Scientist: The target is a RelE/ParE family toxin from a type II toxin-antitoxin system in Bacteroidota: MALTVEWSEDANESFERILDYLQSQWGLKVVRAFVRKTYEFLDLLVAFPEIGSVENSERQIRGFVLVKQITVFYIRKNDSIVLLNFYDNRQKPTSKRR

The starting binder is a nanobody, numbered sequentially along its chain: QVQLQESGGGLVQAGGSLRLSCAAAGRTDSITYMGWFRQAPGKEREFVGTMSLSDGRTYYADSVKGRFIISRDNAKNTVYLQMNSLKPEDTAVYYCAATTRDRRTGKVDRYWGQGTQVTVSS

The two are predicted to dock like this:
Amino acid sequence: MALTVEWSEDANESFERILDYLQSQWGLKVVRAFVRKTYEFLDLLVAFPEIGSVENSERQIRGFVLVKQITVFYIRKNDSIVLLNFYDNRQKPTSKRR
Amino acid sequence: QVQLQESGGGLVQAGGSLRLSCAAAGRTDSITYMGWFRQAPGKEREFVGTMSLSDGRTYYADSVKGRFIISRDNAKNTVYLQMNSLKPEDTAVYYCAATTRDRRTGKVDRYWGQGTQVTVSS
């Protein structure tokens, strides 16, 4: 069975916030490039689920720097990879639950 | 089944260059990605870079961007890692990795080489 990618609610919301930011600052062309890079990464992630650094060893949460300013957090399950959130390191620090 | 063999490791001075090779054998027609990981003593294995064999796109860890270059030789089923501007922190065992995707089931399998030592002296 092929690994599947599942998107948590937090991952969907954080991804959408990043797209909104990119569109407001740089326009739709940059948004499309980021979406393409994200889906290329998802294909890579299915190929190498261990590619991310272990960020929480108890829960086996891994992180991968998708682009310089964005880190994707995820966990591996038996037949799926669950995306936990997309974190933008350039934003001013706020209350961060992940 | 895919077998991977790394070569080209060795001792090099800081600032120097080294090229690693990874030759694939066996059922190589199903390989979708080939890439490199490294492991320093006492650390977890970390991603270095990979290449999609379908379109040649490459992806690199931030720590090596601009210094390391992945290329391939289709005639030899070989992927290379050109390491430039080497630093002592690049010292590690470098592992080649490959993934296959079964065209009918979509099953992804992963294969690892035995590793080749790279030592960068100051």
């Amino acid at each position: 069975m092929a690994l599947t990618v599942e998107w948590s609610e937090d991952a969907n919301e954080s991804f959408e916030r990043i797209l909104d930011y990119l569109q407001s600052q740089w326009g739709l062309k940059v948004v499309r490039a980021f979406v393409r890079k994200t889906y290329e990464f998802l294909d890579l992630l299915v190929a190498f689920p261990e590619i991310g650094s272990v960020e929480n060893s108890e829960r086996q949460i891994r992180g991968f720097v998708l682009v310089k300013q964005i880190t994707v957090f995820y966990i591996r399950k038996n037949d799926s990879i669950v995306l936990l959130n997309f974190y933008d390191n350039r934003q001013k620090p706020t209350s961060k639950r992940r | 089944q895919v077998q991977l063999q790394e070569s080209g490791g060795g001792l090099v001075q800081a600032g120097g260059s080294l090229r690693l090779s990874c030759a694939a054998a066996g059922r190589t027609d199903s390989i979708t990605y080939m890439g490199w990981f490294r492991q320093a003593p006492g650390k977890e294995r970390e991603f270095v870079g990979t290449m999609s064999l379908s379109d040649g796109r490459t992806y690199y860890a931030d720590s090596v961007k601009g210094r390391f270059i992945i290329s391939r030789d289709n005639a030899k089923n070989t992927v290379y890692l050109q390491m430039n501007s080497l630093k002592p922190e690049d010292t590690a065992v470098y592992y080649c990795a490959a993934t296959t995707r079964d065209r009918r089931t979509g099953k992804v399998d992963r294969y690892w080489g035995q590793g080749t030592q790279v030592t960068v002296s100051s």

Where do they meet?

Colleague: Mainly along a target helix carrying Glu40, Asp43, Leu44 and Ala47, and the following loop with Phe48, Glu50 and Ile51. The nanobody uses all three CDR loops and some framework. Every structure and outcome here comes from computation, not measurement.

Scientist: The first design has two mutations in the binder's CDR3: phenylalanine in place of Ala98, which has no steady contact, and lysine in place of Arg101, which forms a salt bridge with the target's Asp43.

Colleague: Predicted affinity is essentially unchanged, so the starting design remains the current lead. Phe98 finds no lasting partner, and Lys101 only grazes Asp43, which suggests that bridge is dispensable here.

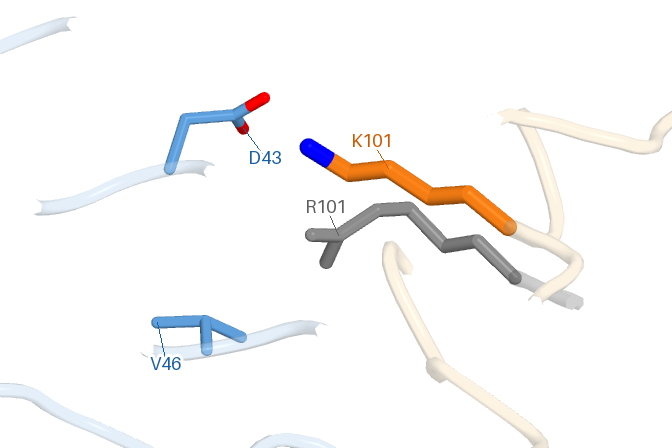
Lysine in place of Arg101 beside Asp43 and Val46, with the old side chain gray, the new one orange and target residues blue. Dashes in these pictures mark polar contacts in a single prediction; the text goes by what most predictions agree on, which may be fewer bonds.

Scientist: What about threonine in place of Arg57? That CDR2 arginine pairs with the target's Glu40 but also sits near its Arg36.

Colleague: The mutation is computed to be neutral and is not kept. Thr57 makes no steady contact. Losing an attraction and a repulsion together may roughly cancel out.

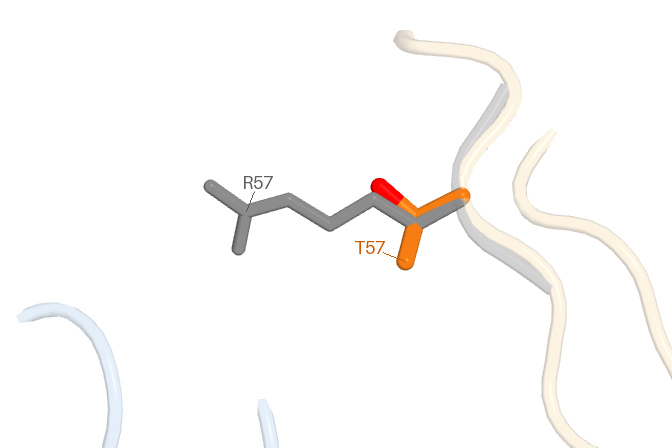
Threonine in place of Arg57, with the old binder laid onto the new pose and no target residue close enough to draw.

Scientist: And aspartate in place of Thr50, a CDR2 residue resting against the target's Leu44?

Colleague: Predicted affinity decreases sharply, and the binder has no reliable placement. A carboxylate would probably have to shed water against a hydrophobic surface with nothing to offset its charge.

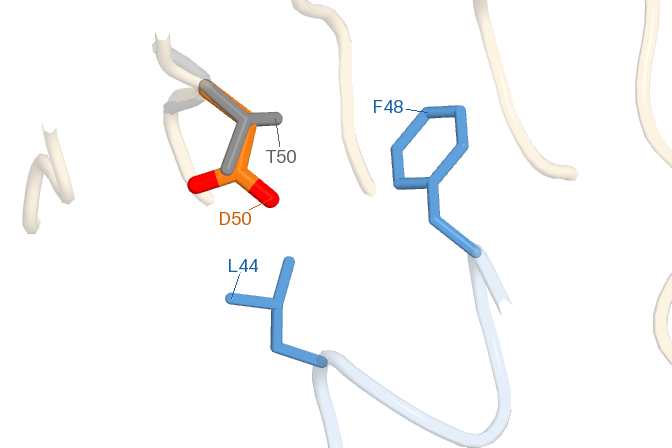
Aspartate in place of Thr50, laid onto the earlier pose, with the target's Leu44 and Phe48.

Scientist: Tyr59, also in CDR2, touches the same leucine. What does methionine in place of Tyr59 do?

Colleague: It is computed to be strongly favorable and becomes the current lead. Met59 lies against the target's Lys37, Glu40, Phe41, Leu44 and Phe64. Its long, nonpolar chain seems to fit a patch that tyrosine reaches only in part. The binder's Asp62 also meets the target's Val65, while Tyr33 leaves the target's Phe48.

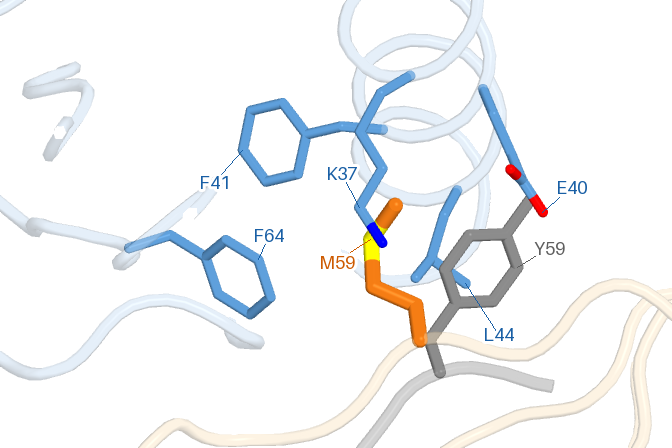
Methionine in place of Tyr59 among the target's Lys37, Glu40, Phe41, Leu44 and Phe64.

Scientist: Now tyrosine in place of Arg110, in CDR3. In the current lead, that arginine just brushes the target's Ala47, Phe48 and Pro49.

Colleague: There is a large decrease in predicted affinity. Tyr110 brushes the same residues, so local contacts don't explain it. Elsewhere, the binder's Tyr33 loses its hydrogen bond to the target's Asp43, which may contribute.

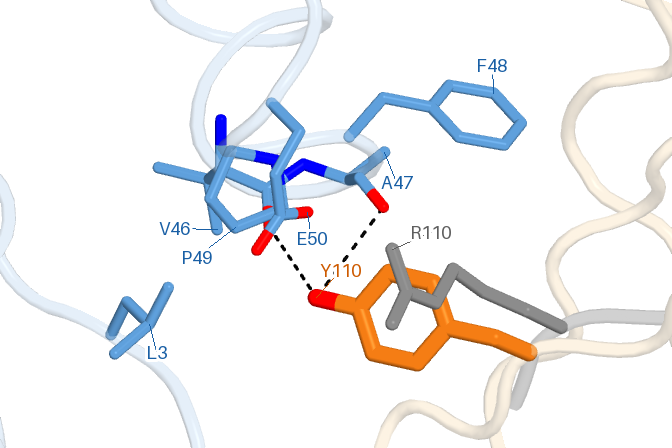
Tyrosine in place of Arg110 near the target's Ala47, Phe48 and Pro49.

Scientist: Besides making that bond, Tyr33 in CDR1 sits against the target's Leu44 and Ala47. What happens with phenylalanine in place of Tyr33?

Colleague: That is computed to be very unfavorable. Phe33 touches the target's Glu40 and Leu44, but has no hydroxyl for Asp43, and the binder's Arg57 stops packing against Glu40. In this lead, the hydroxyl appears to help position the binder.

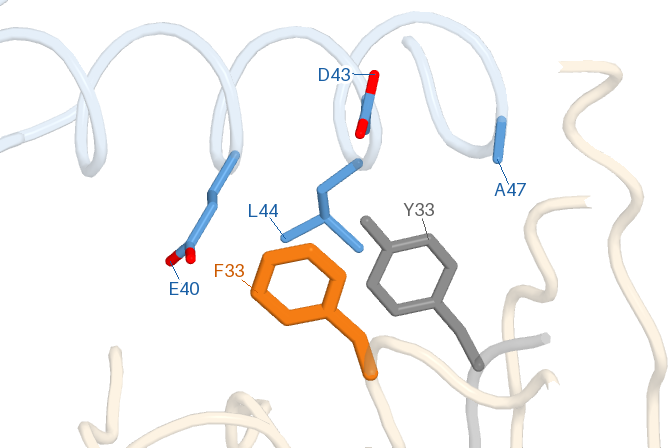
Phenylalanine in place of Tyr33, with the target's Glu40, Asp43, Leu44 and Ala47.

Scientist: Suppose we have histidine in place of both Arg57, which pairs with the target's Glu40, and Arg110, with its glancing contacts.

Colleague: Predicted affinity decreases. The binder shifts, with His110 against the target's Ala47 and Phe48, and His57 only skimming its Lys37, Val65 and Leu66. New polar contacts form, but Tyr33 loses its bond to Asp43 and Thr50 leaves Leu44. Neither mutation can be blamed alone.

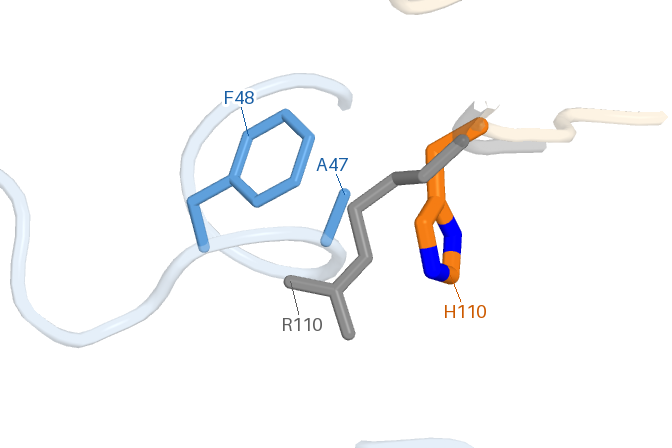
Histidine in place of Arg110 by the target's Ala47 and Phe48, with the old binder laid onto the new pose.

Scientist: How about leucine in place of Met59, on its broad patch, together with tyrosine in place of Thr99, a CDR3 residue against the target's Ala47 and Phe48?

Colleague: The pair is computed to be highly unfavorable. Tyr99 keeps the threonine's partners, but Leu59 retains only the target's Leu44 and Phe64, and Tyr33's hydrogen bond disappears. Leucine's shorter reach is a plausible cause, though Tyr99 may share responsibility.

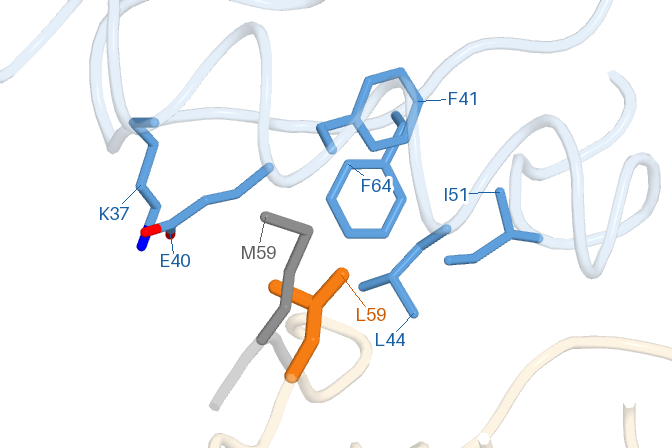
Leucine in place of Met59, with the target's Lys37, Glu40, Phe41, Leu44 and Phe64.

Scientist: Back to the CDR3 arginine that pairs with the target's Asp43: tryptophan in place of Arg101?

Colleague: Here predicted affinity decreases. Trp101 makes no lasting contact, and Tyr33 also lets go of Asp43. Since the earlier lysine design tolerates a weakened bridge, the cost may come from bulk or from losing both links.

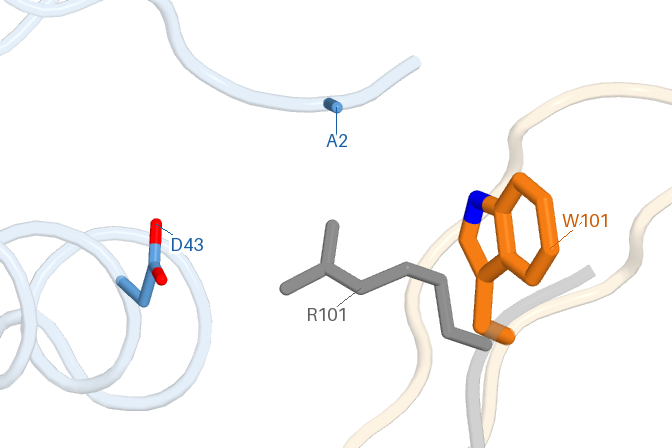
Tryptophan in place of Arg101 near the target's Ala2 and Asp43.

Scientist: And tryptophan in place of Arg57, the partner of the target's Glu40?

Colleague: It is computed to be unfavorable. Trp57 lies along the target's Lys37, Leu66, Val67 and Lys68 and hydrogen bonds to the backbone of Val65 and Leu66. But the binder shifts, separating Tyr33 from the target's Asp43, Thr50 from its Leu44 and Phe47 from its Phe64. The new contacts apparently fail to repay those losses.

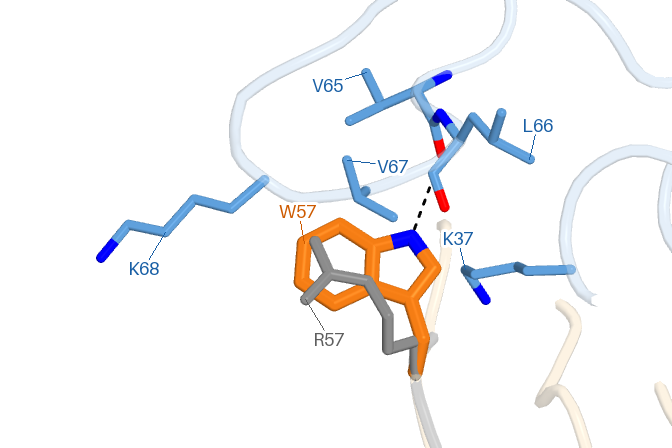
Tryptophan in place of Arg57 by the target's Lys37 and Val65 to Lys68, with the old binder laid onto the new pose.

Scientist: What of asparagine in place of Met59, which spans the patch around the target's Phe41, Leu44 and Phe64?

Colleague: Predicted affinity decreases steeply. In a shifted pose, Asn59 touches the target's Phe64 and bonds to its Val65 backbone, while Tyr33 and Arg57 lose their acidic partners. A short, polar side chain probably leaves the patch poorly covered.

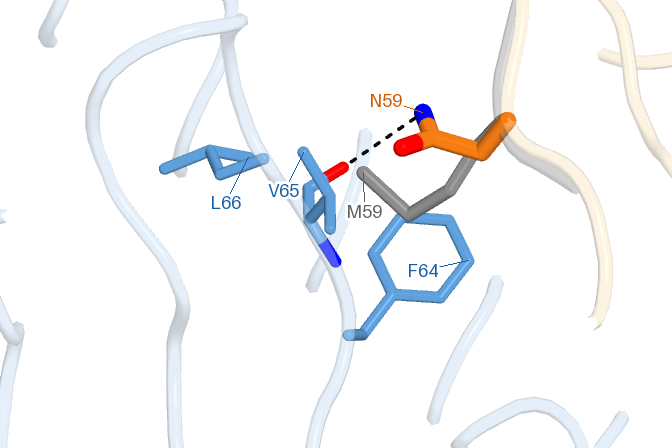
Asparagine in place of Met59 by the target's Phe64, Val65 and Leu66, with the old binder laid onto the new pose.

Scientist: Take methionine in place of Tyr33, the residue engaging the target's Asp43, Leu44 and Ala47.

Colleague: That mutation is computed to be unfavorable. Met33 rests on Asp43 and Leu44 but gives up the hydrogen bond and Ala47, again suggesting that packing alone falls short in this lead.

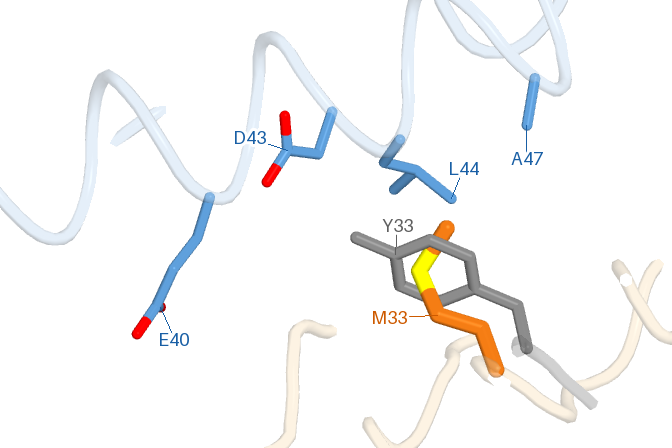
Methionine in place of Tyr33, with the target's Glu40, Asp43, Leu44 and Ala47.

Scientist: And isoleucine in place of Met59, which reaches from the target's Lys37 across to its Phe64?

Colleague: The decrease in predicted affinity is large, and no dependable pose emerges. Isoleucine is shorter and branches near the backbone, so shape likely matters as well as hydrophobicity.

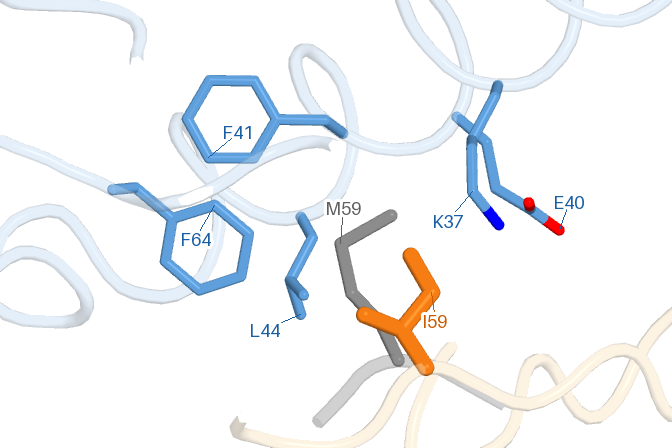
Isoleucine in place of Met59, with the target's Lys37, Glu40, Phe41, Leu44 and Phe64.

Scientist: Next come aspartate in place of Thr32, in CDR1, and lysine in place of Ser52, in CDR2. Neither original residue steadily touches the target.

Colleague: Predicted affinity increases, making this the current lead, with Met59 retained. Lys52 forms a salt bridge with the target's Asp43, Arg57 moves its bridge from Glu40 to Asp43, and Tyr33 gains a hydrogen bond to the Leu44 backbone. Asp32 sits near Asp43, a like charge. The lysine looks the likelier contributor, but no design separates the two mutations.

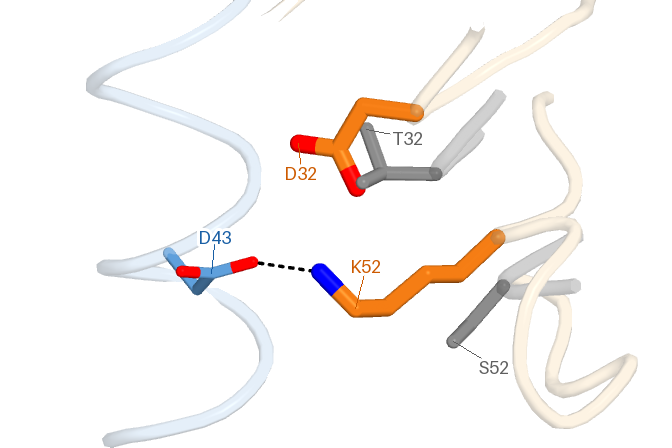
Lysine in place of Ser52 and aspartate in place of Thr32, around the target's Asp43.

Scientist: Tyr33 now bonds to both the target's Asp43 and its Leu44 backbone. How does phenylalanine in place of Tyr33 fare in this setting?

Colleague: Predicted affinity holds about steady, and the current lead stays. Phe33 packs against Asp43, Leu44 and Ala47, and Arg57 regains its bridge to Glu40. With Lys52 available to hold Asp43, the hydroxyl may be redundant. A mutation's cost can depend on its neighbors.

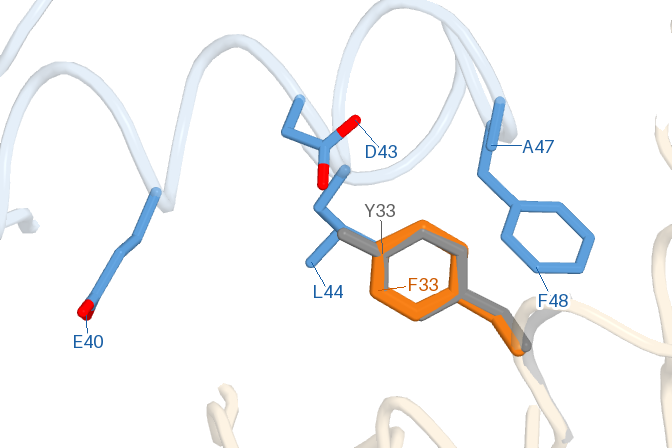
Phenylalanine in place of Tyr33, with the target's Glu40, Asp43, Leu44, Ala47 and Phe48.

Scientist: What about tryptophan in place of Met59, on its usual patch, plus lysine in place of Arg110, which now rests on the target's Phe48?

Colleague: Together they are computed to be neutral and are not carried forward. Trp59 covers all of methionine's partners plus the target's Leu66, and Lys110 keeps Phe48 while pairing with Glu50. However, Thr50 leaves Phe48, and Arg57 switches from Asp43 to Glu40. Tryptophan seems to have the necessary reach, though the two effects could offset each other.

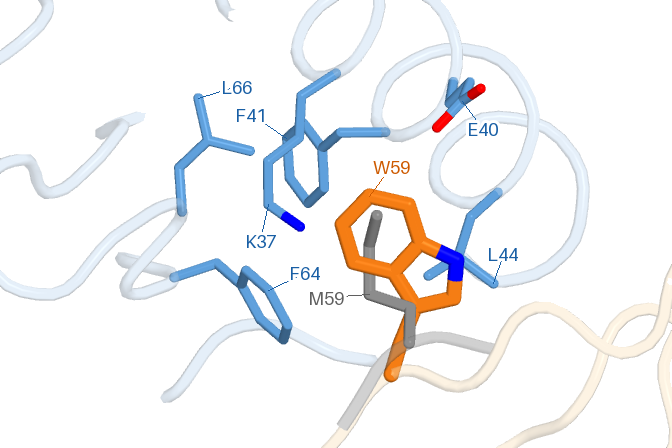
Tryptophan in place of Met59 among the target's Lys37, Glu40, Phe41, Leu44, Phe64 and Leu66.

Scientist: Consider aspartate in place of Tyr33, the partner of the target's Asp43, Leu44 and Ala47, with phenylalanine in place of Arg110, beside its Phe48.

Colleague: This design is computed to be strongly unfavorable, with no trustworthy pose. An acid near Asp43 is a suspect, but the pair alone cannot establish that.

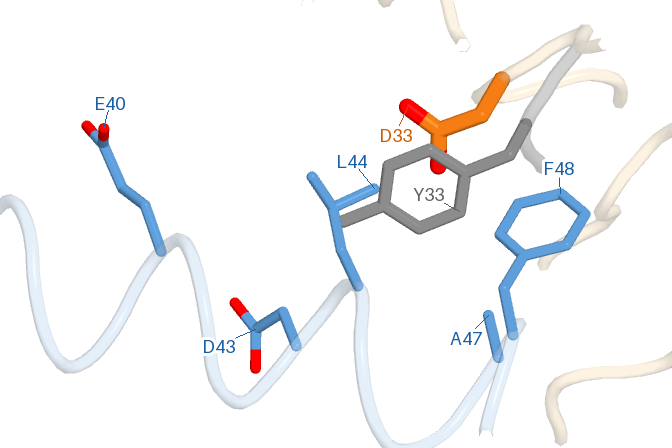
Aspartate in place of Tyr33, with the target's Glu40, Asp43, Leu44, Ala47 and Phe48.

Scientist: Then aspartate in place of Tyr33 by itself, facing those same residues?

Colleague: Predicted affinity again decreases greatly, so this mutation suffices for a large loss. Asp33 scarcely reaches the target's Ala47 and Phe48. It probably suffers both from losing the ring's packing and from repulsion by Asp43.

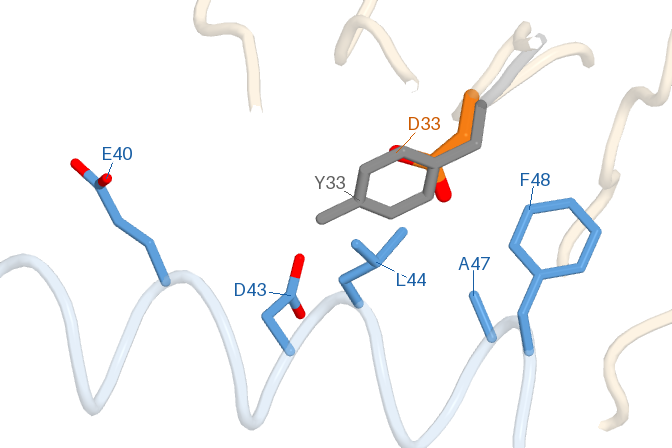
Aspartate alone in place of Tyr33, with the target's Glu40, Asp43, Leu44, Ala47 and Phe48.

Scientist: Which design is best overall?

Colleague: The one carrying Asp32, Lys52 and Met59, with a confidently modelled interface and much higher predicted affinity than the start: QVQLQESGGGLVQAGGSLRLSCAAAGRTDSIDYMGWFRQAPGKEREFVGTMKLSDGRTMYADSVKGRFIISRDNAKNTVYLQMNSLKPEDTAVYYCAATTRDRRTGKVDRYWGQGTQVTVSS

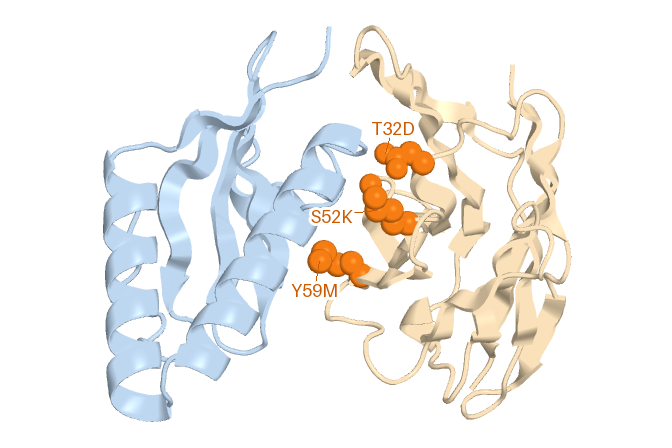
The final complex, with the target pale blue, the binder pale orange and the side chains that differ from the start as orange spheres.

Scientist: So what does this target want from a binder?

Colleague: The predictions favor a long, nonpolar side chain at binder position 59, spanning the target's Phe41, Leu44 and Phe64. Methionine has the clearest support, and tryptophan may also serve. They favor an aromatic ring at 33 and polar partners for the target's Asp43, such as Lys52, Arg57 and the Tyr33 hydroxyl, which appears important without Asp32 and Lys52. The binder's Phe37, Phe47, Thr50, Ala97 and Thr99 cover the nonpolar surface around the target's Phe48 and Ile51, and arginine or lysine seems to suit 110.

They disfavor aspartate at 33 or 50, short or branched side chains at 59, tryptophan at 57 or 101, and tyrosine at 110. Extra contacts are not expected to help when they pull the binder away from the target's Asp43 and Leu44.